The site on the sulfurtransferase TusA from Alphaproteobacteria posed a problem of mixed chemistry. Its strands offered backbone hydrogen-bonding groups and greasy isoleucines interspersed with lysine and arginine, while a nearby helix presented an acid and an amide. A nanobody had to cover the nonpolar patches without stranding those polar groups. All structures and binding effects here were computed, and none was measured.

Target sequence: MNCDKYYYRVIDLSGLRCPIPVLRLKKELNTEKSGSIIKVFTTDPATLKDFEIFCNKTGDIIIKSFKESDKFVFIIRKKDKL

Starting nanobody: EVQLVESGGGLVQTGDSLRLSCAASGSDLRYSAMAWFRQAPGKQRELVARVYFSGTANYADFAKVRFTISRDTAKQTVYLQMSSLRPEDTAVYYCAVYAEDGEYWGQGTQVTVSS

Here is the predicted structure of the unmutated complex.
């Protein structure tokens, strides 16, 4: 029930600015299986709103989001088709 | 152990307002997205609204004008303000919190809107 349970792919989009992070998120989520979880790092504050808008549109779920040091962190689950 | 406790439901008249509350405990859920769903008899459970850590919210079409979701992160509490209630809003309303292993659900609170 520790870090092994939450072992998921990390995608680092730090240093990238609007609109690149959301375009990269779109590409990465297109290859993820239903229900898979990814951890995404960003530094552009526009991603707070852009990722939420994108995920609301696609049905992918931002499970958690927070700021850690100078980075934003998103834990995202790929849409479950069922 | 994550526990969700809904409150605020009841019997009201068409046009009334209600405020639902849901308190989450048993884990650190400060950064988790939280939501309200509802299920009317014989219908599938449907999203009403979802709110993220940032305060940004997503609403079902039927809820966009009449309902407002909000949260108190420090209390790990999510609220649903329902206005201009209609008989078709009659349902059991469920609170949910998102986690890596799926969603955790409360037991629900009944909302009944009479004409």
């Amino acid at each position: 029930m520790n870090c092994d349970k939450y072992y998921y792919r990390v995608i680092d989009l730090s240093g990238l600015r609007c609109p690149i992070p959301v375009l990269r998120l779109k590409k990465e989520l297109n290859t993820e299986k239903s229900g898979s979880i990814i951890k995404v790092f960003t530094t552009d504050p526009a991603t707070l709103k852009d990722f939420e808008i994108f995920c609301n549109k696609t049905g992918d779920i931002i499970i958690k989001s927070f700021k850690e040091s100078d980075k934003f962190v998103f834990i995202i689950r790929k849409k479950d088709k069922l | 152990e994550v526990q969700l406790v809904e409150s605020g439901g009841g019997l009201v008249q068409t046009g009334d307002s209600l405020r639902l509350s849901c308190a989450a405990s048993g884990s650190d859920l400060r950064y988790s997205a939280m939501a309200w769903f509802r299920q009317a008899p014989g219908k599938q459970r449907e999203l009403v609204a979802r709110v993220y850590f940032s305060g940004t919210a997503n609403y079902a079409d039927f809820a966009k004008v009449r309902f407002t979701i909000s949260r108190d992160t420090a209390k790990q509490t999510v609220y649903l303000q329902m206005s201009s209630l209609r008989p078709e809003d009659t349902a059991v309303y469920y609170c949910a919190v998102y986690a890596e292993d799926g969603e955790y659900w409360g037991q629900g609170t009944q909302v009944t809107v009479s004409s």

Numbering is sequential along each chain and follows no antibody scheme. Initially, the binder's CDR1 paired its backbone with target Ile63 and Ser65. CDR2 faced helix residues Glu52 and Asn56, and CDR3 reached Ile61, Ile63, Lys64 and Arg77. Every mutation was made in the binder and judged against the incumbent, the best design so far.

## Design 1

With Ser32Asp, Ala33Met and Asn58Ala, the binder was predicted to grip the target far worse. No reliable pose emerged. Ala33 had made a backbone hydrogen bond to target Ile63, where methionine may have crowded the pairing, and alanine at 58 shortened a side chain that had touched target Asn56.

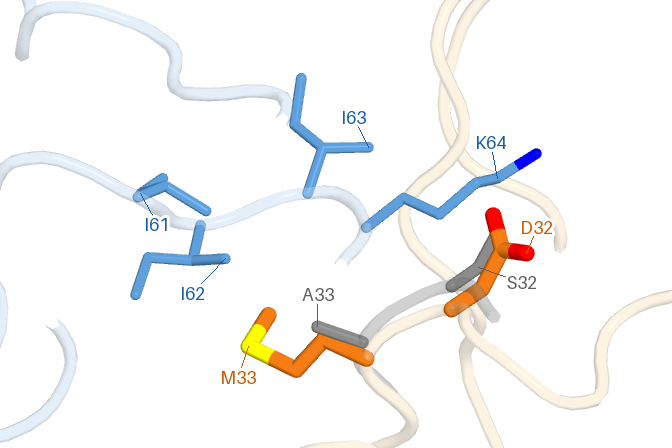
Ala33Met and Ser32Asp by target Ile61 to Lys64, with old side chains gray, new ones orange and target residues blue. Throughout, dashed lines are the polar contacts of just the one model drawn; the discussion ignores those that don't recur across predictions.

## Design 2

The computed effect of Arg50Val, Ser54Arg and Tyr98Trp on binding was severely detrimental, and the complex became uncertain. Ser54 had hydrogen-bonded to target Glu52, and Tyr98 had covered target Ile61 and Ile63. Either larger replacement might have fitted poorly.

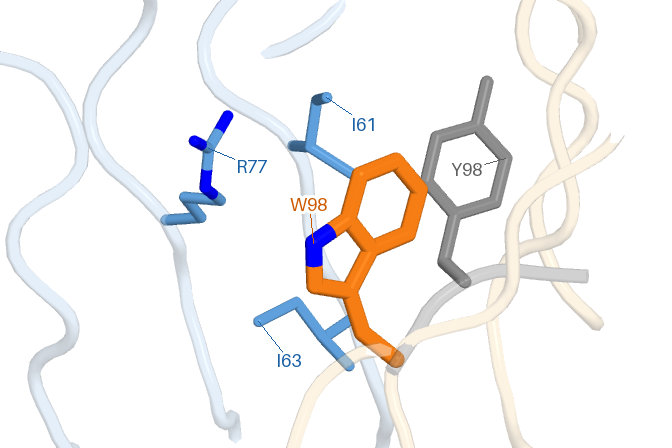
Tyr98Trp beside target Ile61, Ile63 and Arg77.

## Design 3

I'd call Arg50Ser, Tyr52Glu and Ala99His a heavy predicted loser for binding. The binder could not be placed reliably. Its Tyr52 had lain against target Glu52 and Ile62, so glutamate plausibly traded aromatic contact for repulsion between acids.

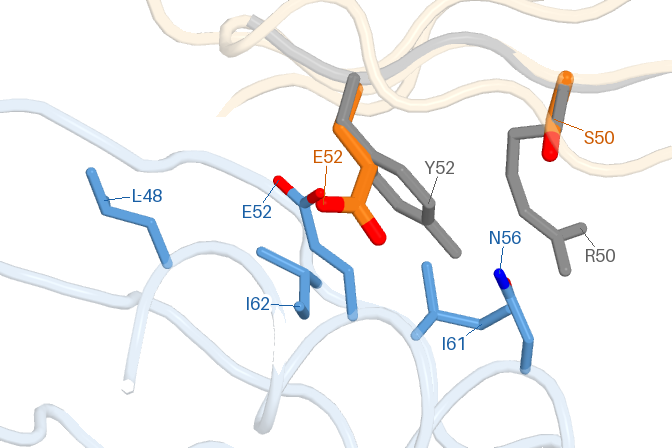
Tyr52Glu and Arg50Ser laid onto the earlier pose, near target Glu52, Asn56 and Ile62.

## Design 4

Tried Tyr52Arg and Glu100Leu; modelled binding dropped sharply, leaving no credible arrangement. In CDR3, Glu100 had touched target Tyr6 and Ile37 and formed a salt bridge with Lys64, which leucine could not replace. Arginine at 52 offered a charge complementary to the helix but gave up the ring.

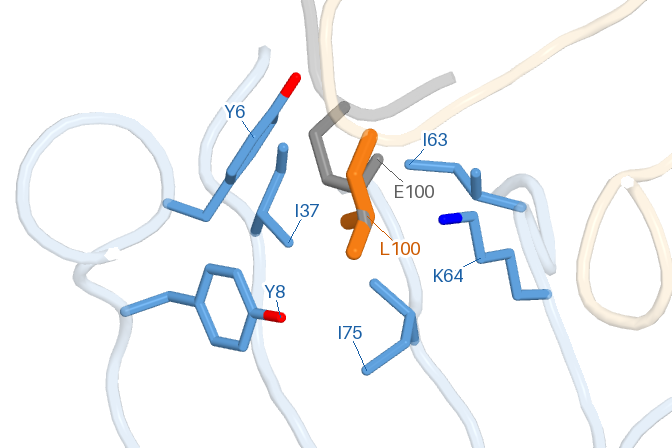
Glu100Leu laid onto the earlier pose, near target Tyr6, Ile37 and Lys64.

## Design 5

With Ala99Val and Gly102Tyr, the predicted grip was about the same. The pose shifted: position 99 lost its backbone hydrogen bond to target Arg77 and only grazed Phe66, while Tyr102 found no lasting partner. Binder Asp101 also approached the like-charged target Glu68. These contacts did not explain the unchanged outcome, and the starting design remained the incumbent.

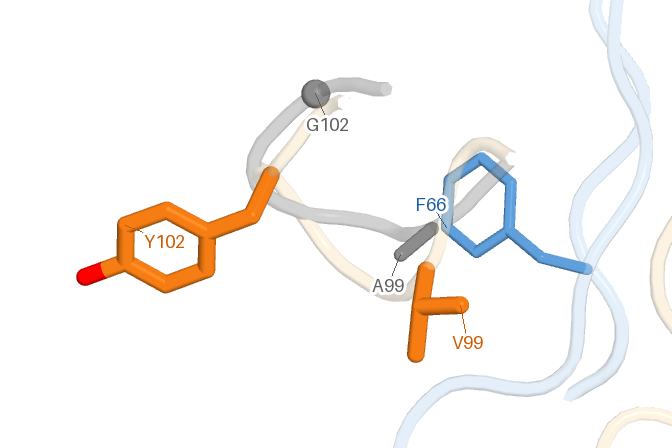
Ala99Val and Gly102Tyr with target Phe66, the old binder laid onto the new pose.

## Design 6

The predicted effect of Asn58Asp, Ala99Tyr and Glu100Asp was strongly detrimental, with no dependable pose. Aspartate kept the charge at 100 but, being one carbon shorter, may have reached target Lys64 less easily. The new ring at 99, beside target Arg77, was another suspect.

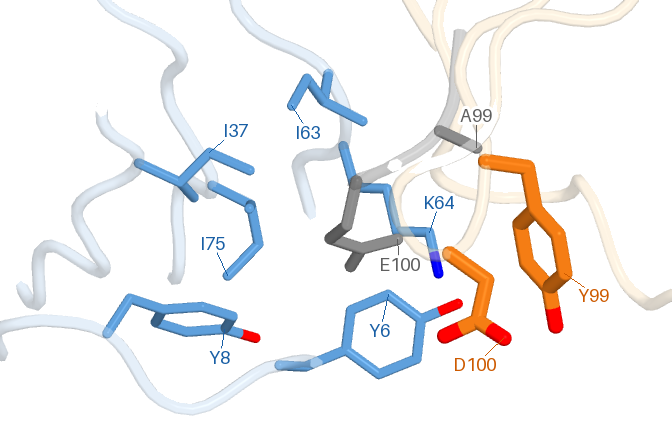
Glu100Asp and Ala99Tyr laid onto the earlier pose, near target Tyr6, Tyr8 and Lys64.

## Design 7

I'd call Ser32Glu, Tyr52Glu and Asp101Asn a clear loser, by a wide computed margin. The binding geometry was unresolved. An acid again replaced the ring beside target Glu52, and neutralizing Asp101 removed the charge behind its salt bridge to target Lys5.

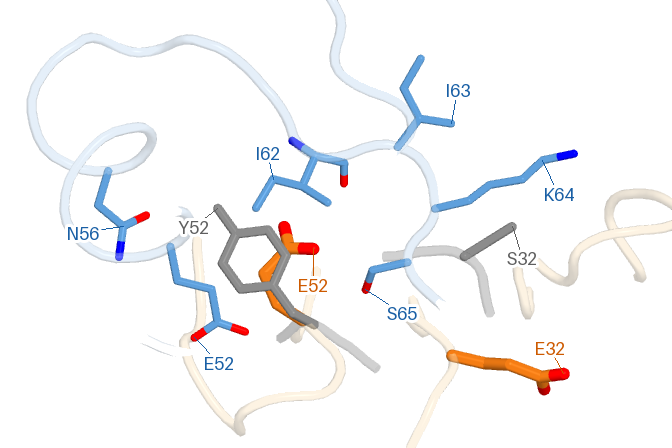
Tyr52Glu and Ser32Glu near target Glu52, Ile62 and Lys64.

## Design 8

Tried Tyr31Arg, Ser32Asn and Ala99Glu; predicted binding rose, and this became the incumbent. Arg31 preserved the backbone hydrogen bond to target Ser65 and the contact with Phe66. Asn32 rested against target Lys64, which serine had only brushed. Glu99 added a salt bridge to that lysine while keeping the backbone bond to Arg77, and binder Asp101 gained contact with target Tyr6. Fuller engagement of Lys64 was a plausible cause, though no mutation was tested alone.

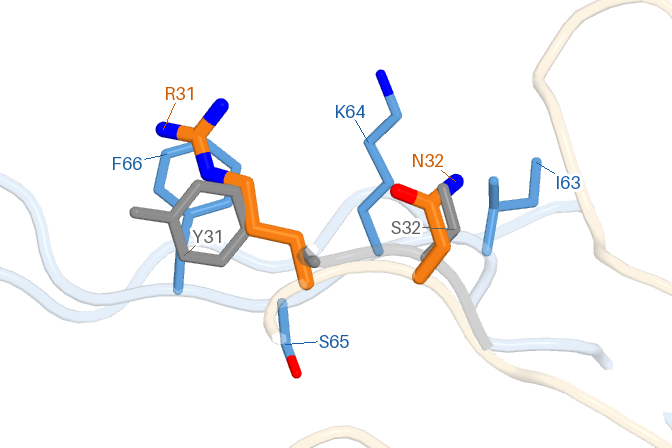
Tyr31Arg and Ser32Asn beside target Ile63 to Phe66.

## Design 9

With Tyr52Trp and Thr56Ser, the modelled grip was much worse. Tryptophan still touched target Glu52 and Ile62, but Ser56 lost threonine's hydrogen bond to Glu52, and binder Ser54 lost a backbone bond to the same acid. The larger ring may have nudged CDR2 out of position.

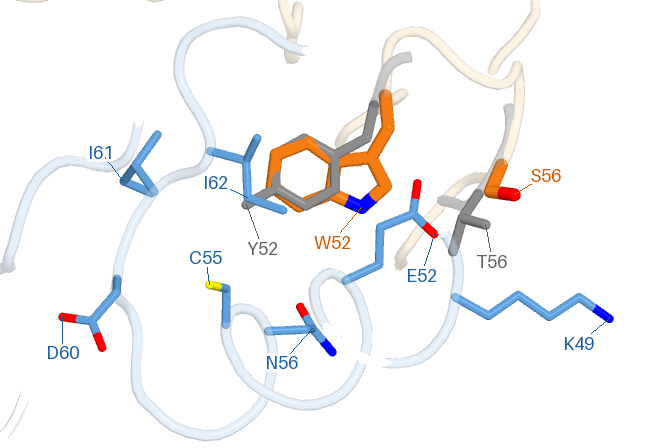
Tyr52Trp and Thr56Ser near target Glu52, Asn56 and Ile62.

## Design 10

The computed effect of Tyr52Val, Phe53Leu and Glu100Asp was very detrimental, and no trustworthy complex formed. CDR2 lost two rings, including Phe53 against target Leu48 and Ser65. Glu100 had lain among target Tyr6, Tyr8, Ile37 and Ile75, bonding to Tyr8 and Lys64, a span that aspartate perhaps could not cover.

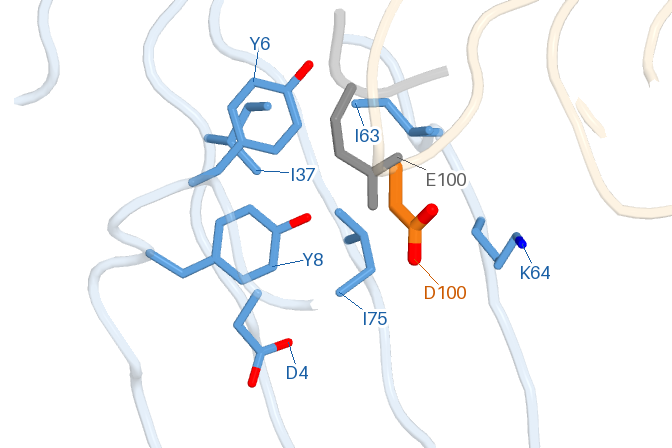
Glu100Asp among target Tyr6, Tyr8, Ile37, Lys64 and Ile75.

## Design 11

I'd call Phe53Ala, Ser54Thr and Thr56Ser a predicted winner, and all three were carried forward. Ala53 gave up contact with target Leu48, but Thr54 took it up, probably through its added methyl, while still hydrogen-bonding to Glu52. Ser56 also bonded to that acid, and binder Tyr52 gained a hydrogen bond to target Asn56. Serine at 56 was thus tolerable here, which cast more suspicion on the tryptophan in design 9.

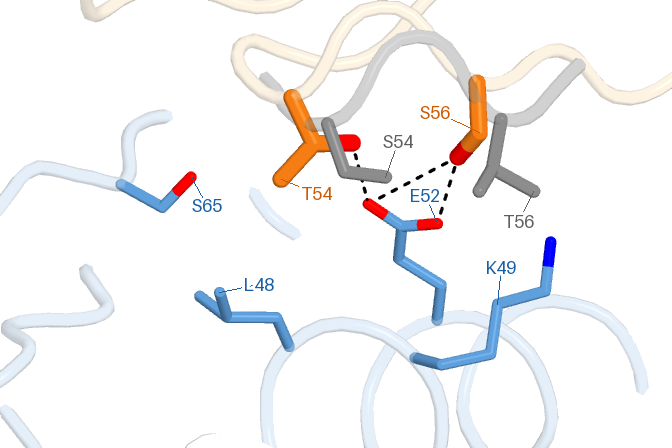
Ser54Thr and Thr56Ser near target Leu48 and Glu52.

## Design 12

Tried Arg50Pro, Tyr52Phe and Glu100Asp; computed binding fell steeply, and the binder's placement became doubtful. Phenylalanine lacked the hydroxyl available for bonding to target Asn56, and the acid facing Lys64 was shortened again. Arg50 had hardly met target Ile61, but proline could have distorted the binder's own strand.

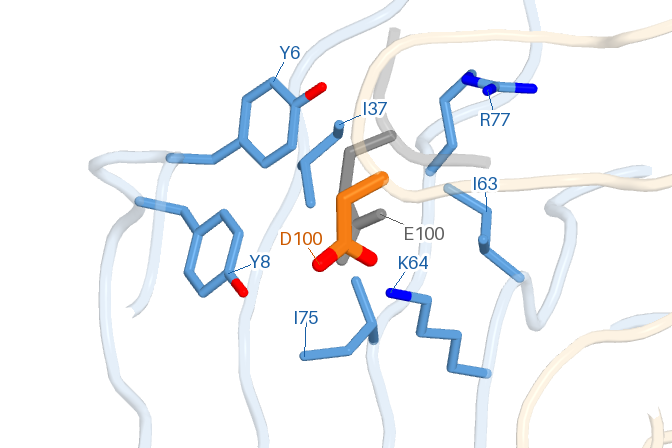
Glu100Asp laid onto the earlier pose, near target Tyr8, Lys64 and Ile75.

## Design 13

With Tyr52Ser, Gly102Thr and Glu103Tyr, the binder was expected to grip far worse. Its pose could not be established. Serine was probably too small to span target Glu52, Asn56 and Ile62, and tyrosine at 103 could not keep the salt bridge to target Arg77.

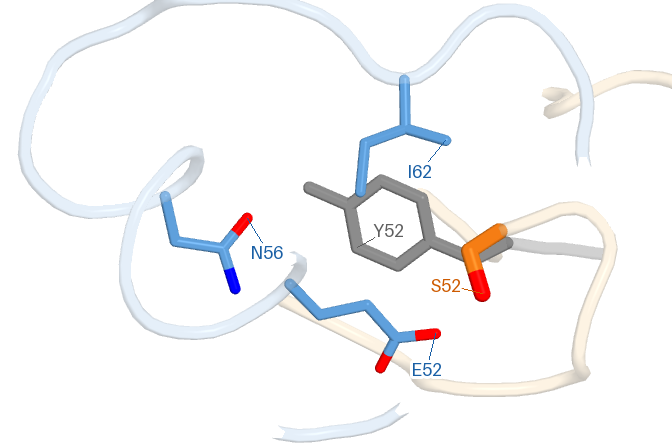
Tyr52Ser laid onto the earlier pose, beside target Glu52, Asn56 and Ile62.

## Design 14

The predicted effect of Ser56Gly and Asn58Leu was favorable, giving a new incumbent. Glycine surrendered the hydrogen bond to target Glu52, Leu58 kept asparagine's contact with target Asn56, and binder Arg50 settled against target Ile61. Leucine's nonpolar surface or glycine's flexibility may have helped CDR2 seat, though the contacts explained the gain only partly.

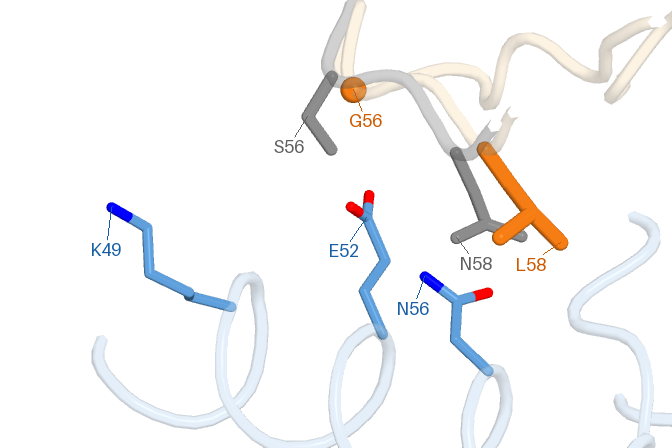
Asn58Leu and Ser56Gly near target Lys49, Glu52 and Asn56.

## Design 15

I'd call Arg31Ser, Asn32Lys and Ala33Phe a major predicted loser, with no convincing pose. These CDR1 positions had paired with target Ile63 and Ser65 and touched Lys64 and Phe66. Lysine at 32 could have repelled Lys64, and phenylalanine at 33, like methionine earlier, may have obstructed the backbone pairing.

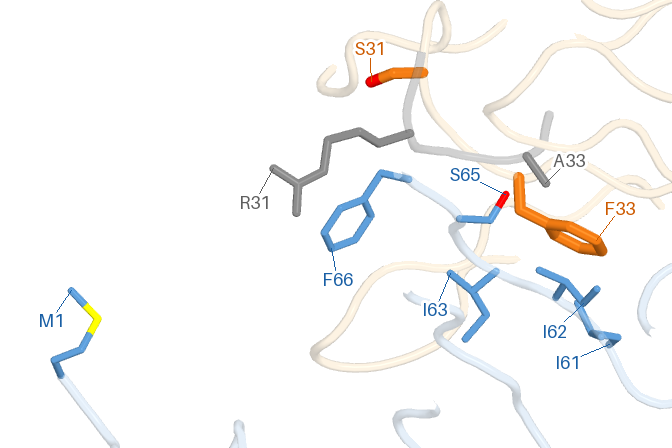
Ala33Phe and Arg31Ser near target Ile63, Ser65 and Phe66.

## Design 16

Tried Tyr52Leu, Tyr98Phe and Glu99Arg; modelled binding plunged, and the interface was left undefined. Arginine put a positive charge where Glu99 had paired with target Lys64, near Arg77. Leucine could not hydrogen-bond to target Asn56. Phenylalanine retained the ring that had covered target Ile61 and Ile63, but its own effect was unknown.

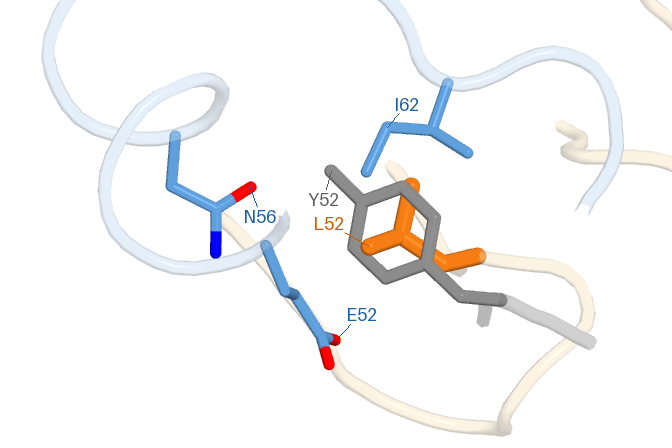
Tyr52Leu beside target Glu52, Asn56 and Ile62.

## Design 17

With Tyr52Asn and Glu103Leu, the predicted grip was far worse. Asn52 kept the hydrogen bond to target Asn56 and contact with Ile62, but no longer lay against Glu52. Leu103 lost the salt bridge to target Arg77, and binder Glu100 lost its hydrogen bond to Tyr8. Binder Ala53 gained a backbone bond to target Ile62 and contacts with Ile62 and Lys64, apparently too little compensation.

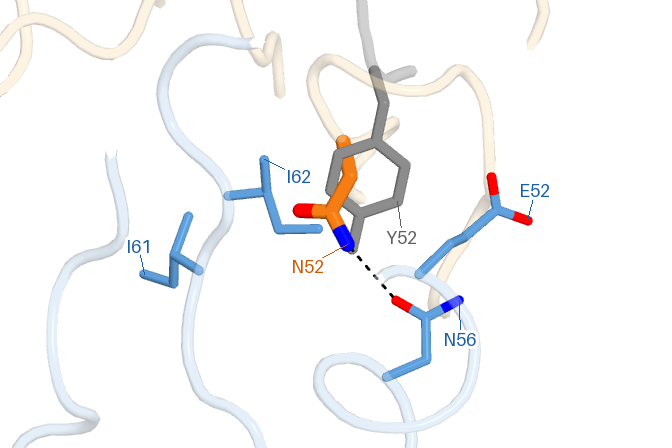
Tyr52Asn beside target Glu52, Asn56, Ile61 and Ile62.

## Design 18

The computed effect of Arg31Ile, Tyr98Asn and Glu100Ala was strongly detrimental, without a reliable pose. Isoleucine replaced the arginine against target Phe66, asparagine offered little to cover Ile61 and Ile63, and alanine could bond to neither Tyr8 nor Lys64. Any of these changes could have contributed.

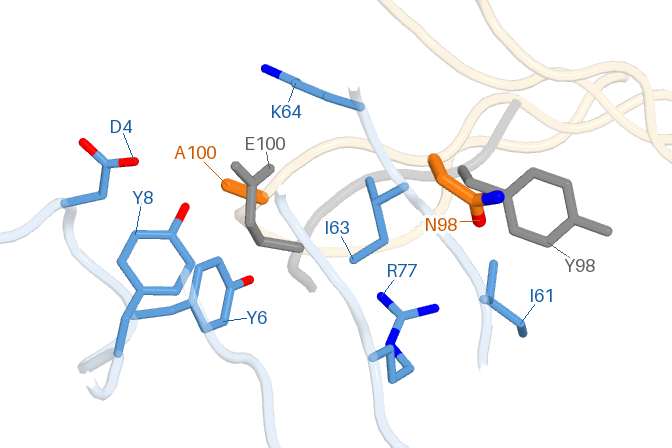
Glu100Ala and Tyr98Asn near target Tyr8, Ile61, Ile63 and Lys64.

## What the predictions favored

Design 14 was the best overall, with a confidently modelled interface and predicted binding far better than the start. It carried Tyr31Arg, Ser32Asn, Phe53Ala, Ser54Thr, Thr56Gly, Asn58Leu and Ala99Glu.

Final nanobody: EVQLVESGGGLVQTGDSLRLSCAASGSDLRRNAMAWFRQAPGKQRELVARVYATGGALYADFAKVRFTISRDTAKQTVYLQMSSLRPEDTAVYYCAVYEEDGEYWGQGTQVTVSS

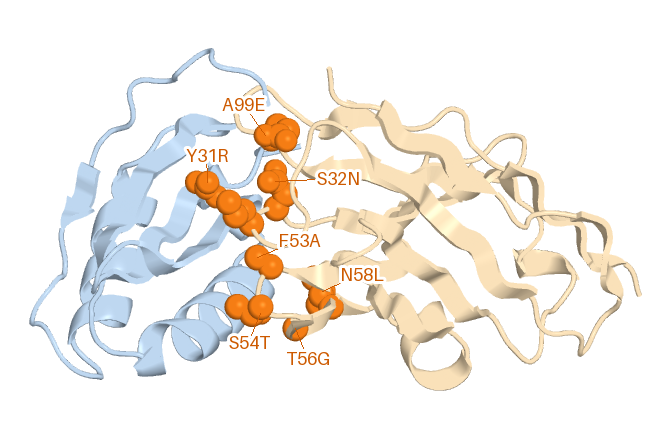
The final complex, with the target pale blue, the binder pale orange and side chains that differ from the start as orange spheres.

Because mutations came in groups, each preference below is an inference. Along the target strand, the predictions favored backbone pairing from binder positions 31 and 33, with Arg31 against Phe66, Asn32 against Lys64 and a small alanine at 33. Binder Tyr98 covered target Ile61 and Ile63, and Arg50 also met Ile61.

At the helix, they favored binder Tyr52, whose ring and hydroxyl together served target Glu52, Asn56 and Ile62. Every design that replaced it fared far worse. Binder Thr54 supplied a hydrogen bond to target Glu52 and Leu58 a contact with Asn56, while positions 53 and 56 could be small.

In CDR3, they favored glutamates at 99 and 100 for target Lys64 and at 103 for Arg77, with Glu100 long enough to reach target Tyr6, Tyr8, Ile37 and Ile75 as well. The changes to avoid were shortening or neutralizing Glu100, removing the acid at 103, adding bulk at 33, replacing Tyr52, and setting like charges against target Glu52 or Lys64.